Student: The target is the Protein YjdM C-terminal domain-containing protein from Bdellovibrionota.

Its sequence: MKLKRTPELHAFFTTYISDADPGLDQQTTRDFAATVPPAHLQQLAAQTKLLIADPELPIDELGSEANRWFGDAEEARVWLSQLLEILDQAPASEVLAVKDSNGTLLKEGDSVIVIKDLKVKGGTSDLKRGAMIKKIHLIDDAEAIECRVDGSTLVLKTCFLKKS

The starting design, an 84-residue minibinder: SSLKEPILKIMKQIMDLLKEVYPKAKRAGLALEFQRIFAKYYKAVKLFDPNDGKNDPIVLRQLQEVMVEAQANKAEVLRVLAQQ

Here is the predicted structure of the unmutated complex.
Amino acid sequence: MKLKRTPELHAFFTTYISDADPGLDQQTTRDFAATVPPAHLQQLAAQTKLLIADPELPIDELGSEANRWFGDAEEARVWLSQLLEILDQAPASEVLAVKDSNGTLLKEGDSVIVIKDLKVKGGTSDLKRGAMIKKIHLIDDAEAIECRVDGSTLVLKTCFLKKS
Amino acid sequence: SSLKEPILKIMKQIMDLLKEVYPKAKRAGLALEFQRIFAKYYKAVKLFDPNDGKNDPIVLRQLQEVMVEAQANKAEVLRVLAQQ
Repeated sequence: MKLKRTPELHAFFTTYISDADPGLDQQTTRDFAATVPPAHLQQLAAQTKLLIADPELPIDELGSEANRWFGDAEEARVWLSQLLEILDQAPASEVLAVKDSNGTLLKEGDSVIVIKDLKVKGGTSDLKRGAMIKKIHLIDDAEAIECRVDGSTLVLKTCFLKKS
Repeated sequence: SSLKEPILKIMKQIMDLLKEVYPKAKRAGLALEFQRIFAKYYKAVKLFDPNDGKNDPIVLRQLQEVMVEAQANKAEVLRVLAQQ
């Protein structure tokens, strides 16, 4: 499959473009670009350039993934070039900033200290003030982290945590 | 007696129709409506599994709806071109 060299772009087409209104492809690309880190954006742009430059551009496979009709390879390259222009000019999105109760940035794998006694719903015991939680996992929420305590997975609000 | 043969037949008929209409739809300024019809066509094709018939009635129904829309689009395209 020719699109194996462009896995991030393949995922973008099948996940976001294929279900979007064809009249909004540029806007869909702009909105998506604003949600991804700079390294991912660079990958998408590089992969788009690879497809544009391929003399054997697989327009049937591309059309299948994106749910778009291309009458020939030139139409597909024009479409890809329009998306590339957006990808090259999109402002870099910073990674979601997850901050502790003091505004200190939290990263995947950090340790935190609980600053207040916390009731744990469904759990057998509370988390006491001063308890250390190691190896936190960042989730898609700027105000929460995921962790494992006593074999259970818990979601805790960062306003109750301090980076240790 | 399975729905596989009717589905494959209507898929080919729709694709042949879309290939015929597309250059005309561009000249008529109706390429966007064509793209929306094609997107519906391909969503129905993605539901089709040649080895599993569970979705076949849904796939056939969706393809029949796409055929109606494609024929209406062709008629509108030809009407617009006749006015030029």

How does it sit?

Tutor: Two binder helices surround the target's Trp69, touching it with Met15, Lys19 and Tyr22 from the first and Phe34, Gln35 and Phe38 from the second. Binder Lys26, Arg36 and Lys43 form salt bridges with target Glu75, Asp21 and Asp19, respectively. All structures and binding outcomes here are computed, not measured.

Student: What does the first trial give, with arginine in place of binder Lys26 and histidine in place of Gln35?

Tutor: A poorer predicted binder. Lys26 pairs with target Glu75, while Gln35 touches target Pro22 and hydrogen-bonds to Trp69's backbone. The variant has no reliable placement, and neither mutation can be blamed separately.

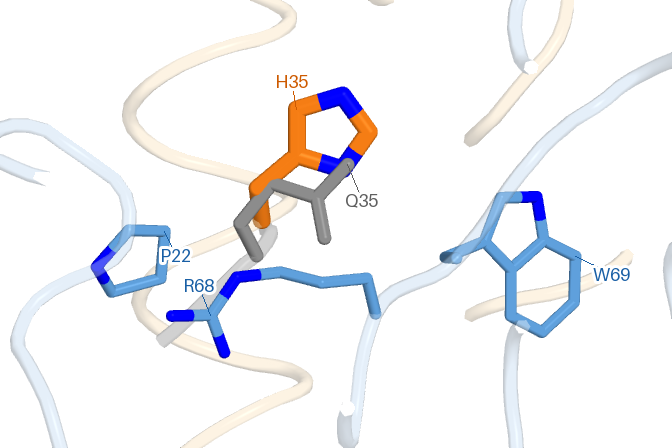
Histidine (orange) in place of binder Gln35 (gray), with target Pro22, Arg68 and Trp69 in blue. Here and below, any dashes link polar atoms that lie close in one sampled model; the description keeps to bonds found in a majority of the models.

Student: And methionine in place of binder Lys19?

Tutor: That is less likely to bind, by the model. Lysine lies against target Trp69. Methionine could in principle do likewise, but its position is uncertain, so the contacts offer no explanation.

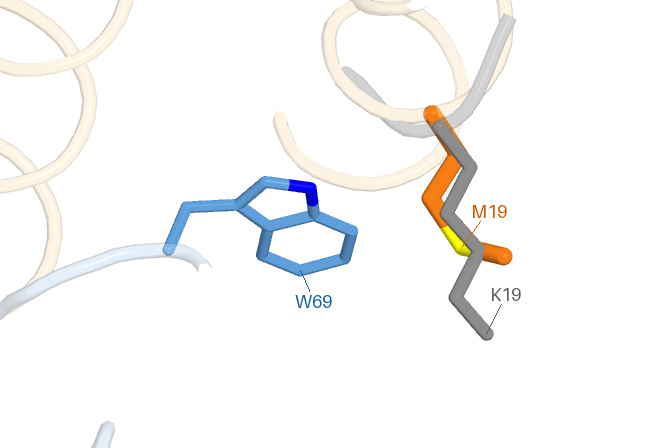
Methionine in place of binder Lys19, with target Trp69.

Student: What about isoleucine in place of binder Gln35, with asparagine in place of Lys46?

Tutor: The pair makes a poorer predicted binder, with no dependable pose. Isoleucine's side chain cannot reproduce glutamine's hydrogen bond to target Trp69, but Lys46's bond to target Asn67 is also at stake.

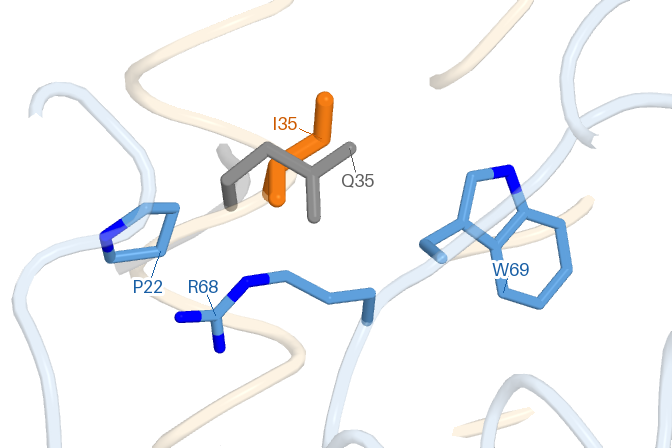
Isoleucine in place of binder Gln35, with target Pro22, Arg68 and Trp69.

Student: Suppose the binder has arginine in place of Lys19 and leucine in place of Phe38?

Tutor: It is far less likely to bind, by the model, and its contacts are unresolved. Both original residues touch target Trp69, and Phe38 also covers target Asn67 and Arg68. Leucine may be too small for that loop surface, though arginine could contribute.

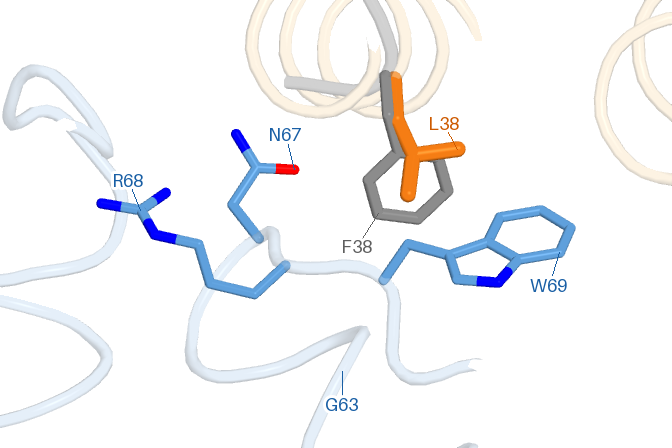
Leucine in place of binder Phe38, with target Asn67, Arg68 and Trp69.

Student: How does tyrosine in place of binder Lys46 fare?

Tutor: Predicted binding is about the same. Lysine's hydrogen bond to target Asn67 disappears and tyrosine finds no lasting partner. Binder Tyr42 gains a bond to target Ser64's backbone, which may compensate.

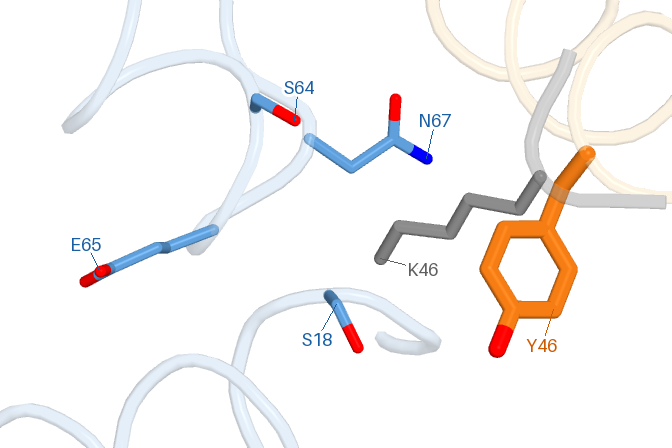
Tyrosine in place of binder Lys46, with target Ser64 and Asn67.

Student: And asparagine in place of binder Lys19, plus arginine in place of Gln35?

Tutor: About as likely to bind, by the model. Asn19 only grazes target Trp69. Arg35 gives up Trp69 but keeps target Pro22 and forms a salt bridge with Glu75, while binder Phe38 and Lys46 lose target Asn67. The new charge pair may offset those losses.

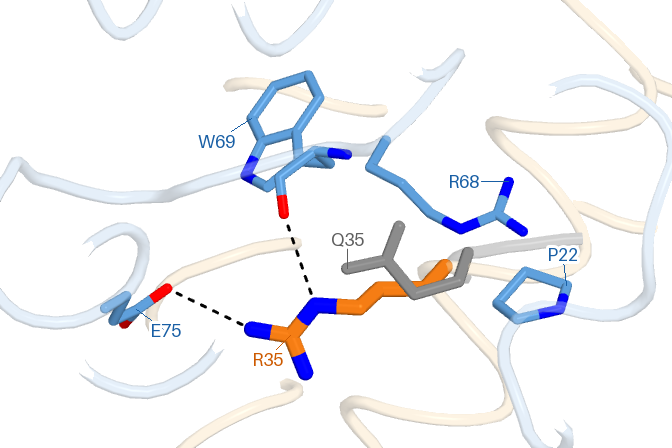
Arginine in place of binder Gln35, with target Pro22, Trp69 and Glu75.

Student: What happens with glutamate in place of binder Lys26?

Tutor: The design is a poorer predicted binder and cannot be placed confidently. Lysine's salt bridge with target Glu75 is impossible for glutamate, and the two acids probably repel.

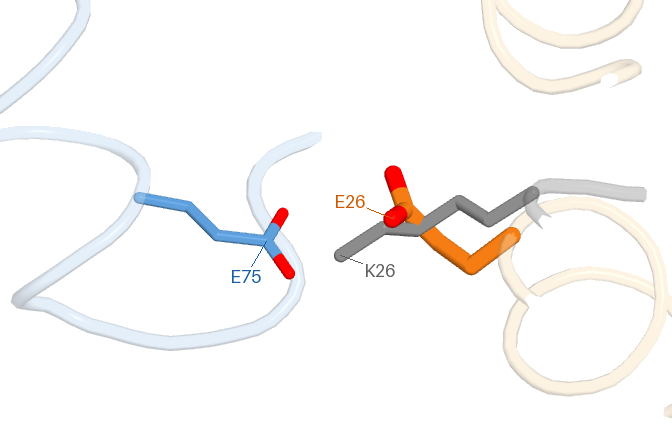
Glutamate in place of binder Lys26, with target Glu75.

Student: And glutamate in place of binder Lys43?

Tutor: Binding is less likely, by the model. Lys43 pairs with target Asp19, so although no trustworthy pose emerges, the likely cause is again an acid facing an acid.

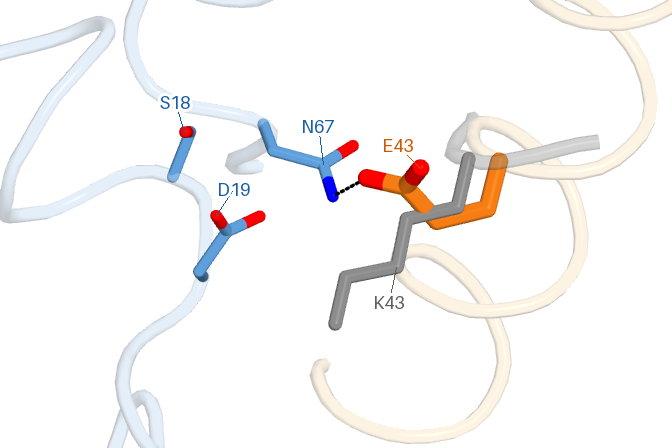
Glutamate in place of binder Lys43, with target Ser18, Asp19 and Asn67.

Student: What about glutamate in place of binder Lys19?

Tutor: Predicted binding hardly changes. Glutamate rests against target Trp69 as lysine does. There is no salt bridge to break here, and the contact plausibly uses the side chain's carbon stretch.

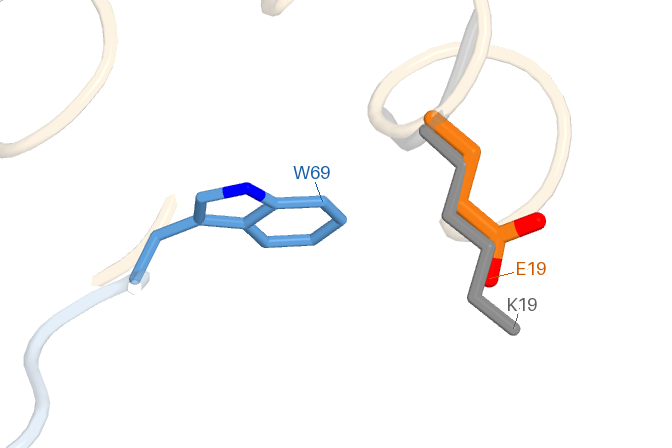
Glutamate in place of binder Lys19, with target Trp69.

Student: And asparagine in place of binder Lys46, alone?

Tutor: It is a comparable predicted binder. The amide preserves the hydrogen bond to target Asn67. This suggests that the earlier paired setback comes from Ile35, alone or in combination. The starting design remains the best design so far.

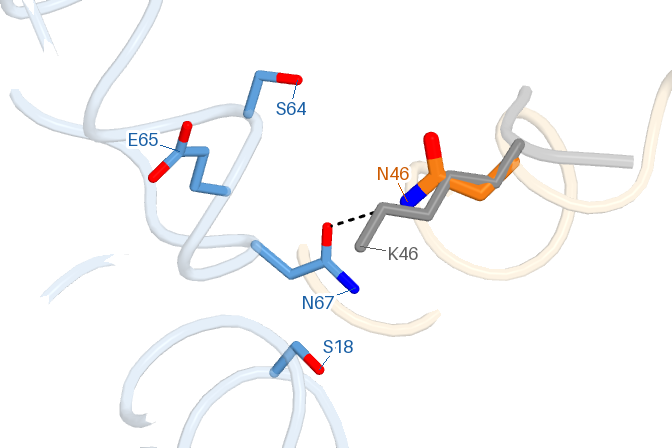
Asparagine in place of binder Lys46, with target Ser64 and Asn67.

Student: What comes of phenylalanine in place of binder Tyr22 and isoleucine in place of Lys26?

Tutor: A far poorer predicted binder, without a credible pose. Tyr22 lies against target Trp69 and Gly71 and hydrogen-bonds to Glu75, Lys26's partner. Removing both the hydroxyl and the charge probably leaves that acid unsatisfied, though this trial cannot apportion the damage.

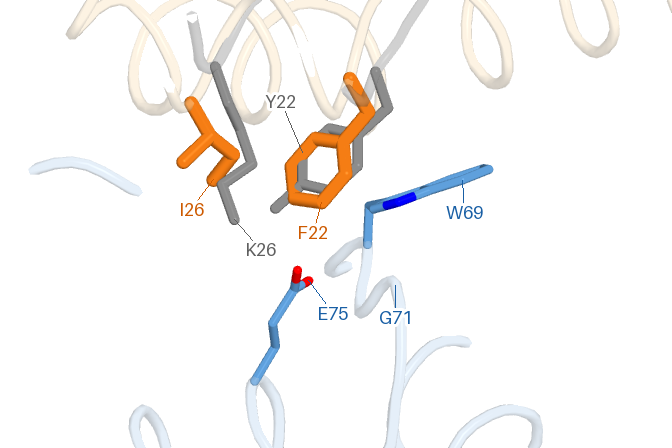
Phenylalanine in place of binder Tyr22 and isoleucine in place of Lys26, with target Trp69, Gly71 and Glu75.

Student: And phenylalanine in place of binder Leu18, with glutamate in place of Pro23?

Tutor: That is a better predicted binder and becomes the best design so far. Neither original residue touches the target consistently. Phe18 now reaches target Trp69 from the first helix, while Glu23 sits near the like-charged target Glu75. Added aromatic packing may outweigh repulsion, and replacing proline may steady the helix, but neither mutation is tested alone.

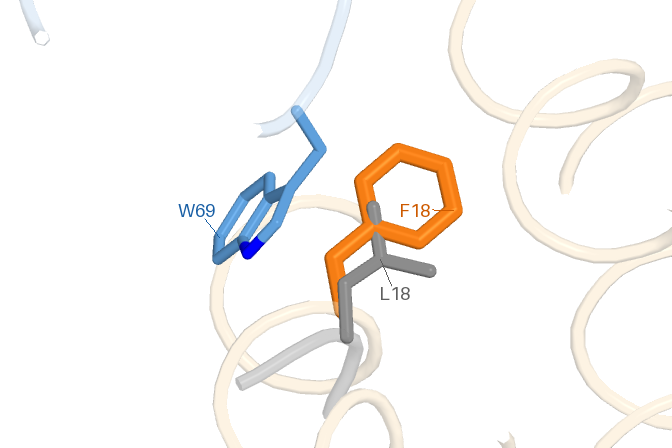
Phenylalanine in place of binder Leu18, with target Trp69.

Student: Keeping both, what does leucine in place of binder Ile14 do?

Tutor: It makes binding more likely, by the model, and is carried forward. Neither residue has a stable target contact, so the interface does not explain it. Leucine's greater preference for helices is one possibility.

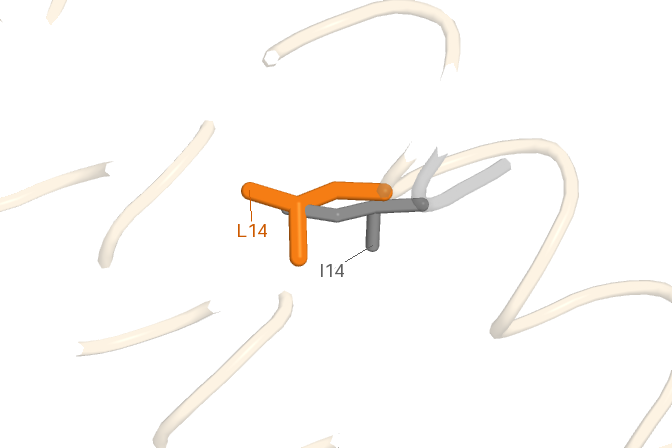
Leucine in place of binder Ile14, with the old binder overlaid on the new pose and no target residue close enough to draw.

Student: And alanine in place of binder Arg36?

Tutor: The result is a poorer predicted binder than the best design so far, so arginine stays. It forms a salt bridge with target Asp21 and leans on Pro22, whereas alanine merely brushes that proline. Both charge and reach probably matter.

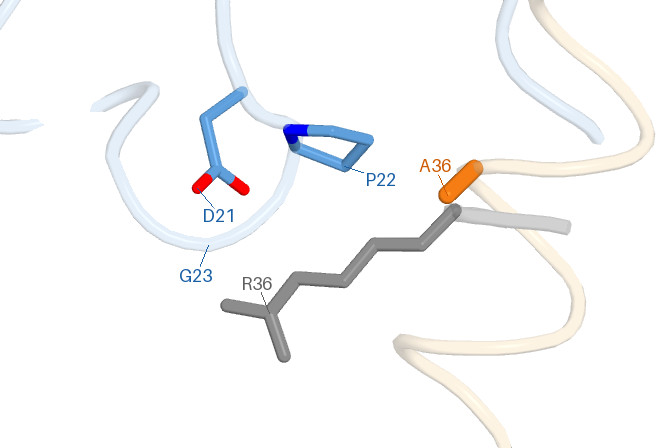
Alanine in place of binder Arg36, with target Asp21, Pro22 and Gly23.

Student: What about methionine in place of binder Tyr42?

Tutor: This is a far better predicted binder, and the mutation is kept. Going into this trial, Tyr42 contacts target Asn67, Arg68 and Trp69, hydrogen-bonding to the tryptophan's backbone. Methionine instead settles against target Ser64 and Asn67. A flexible side chain may fit better where that target helix meets the loop, but the contacts alone do not explain so large a gain.

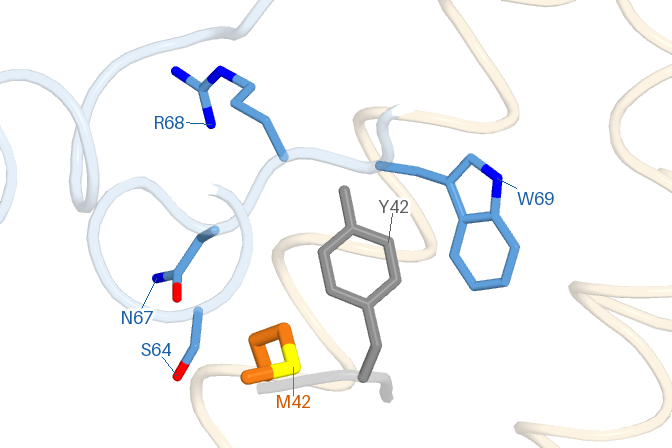
Methionine in place of binder Tyr42, with target Ser64, Asn67, Arg68 and Trp69.

Student: Which design is best overall?

Tutor: The one carrying Leu14, Phe18, Glu23 and Met42. It is a far better predicted binder than the start, with a confidently modelled interface.

Its sequence: SSLKEPILKIMKQLMDLFKEVYEKAKRAGLALEFQRIFAKYMKAVKLFDPNDGKNDPIVLRQLQEVMVEAQANKAEVLRVLAQQ

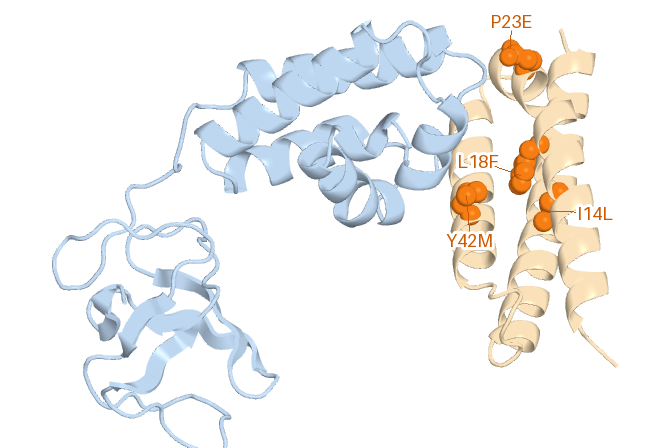
The final complex, with the target pale blue, the binder pale orange and side chains that differ from the start as orange spheres.

Student: So what does this target want from a binder?

Tutor: The predictions favor enclosing target Trp69 with hydrophobic and aromatic side chains: binder Met15, Phe18, Tyr22, Phe34 and Phe38. Binder Gln35 adds a hydrogen bond to its backbone, and binder Leu32 covers target Pro22 and Gly23. They also favor partners for the target's acids: binder Tyr22 and Lys26 for Glu75, Arg36 for Asp21, and Lys43 for Asp19, although that last pair ends up touching without a salt bridge.

On the binder, methionine is preferred to tyrosine at 42, and leucine to isoleucine at 14. Position 46 tolerates asparagine or tyrosine, and 19 accepts glutamate but fares worse with methionine. The predictions argue against glutamate at 26 or 43, alanine at 36 and stripping both partners from target Glu75. Leucine at 38 and histidine or isoleucine at 35 are also suspect, though only from paired mutations.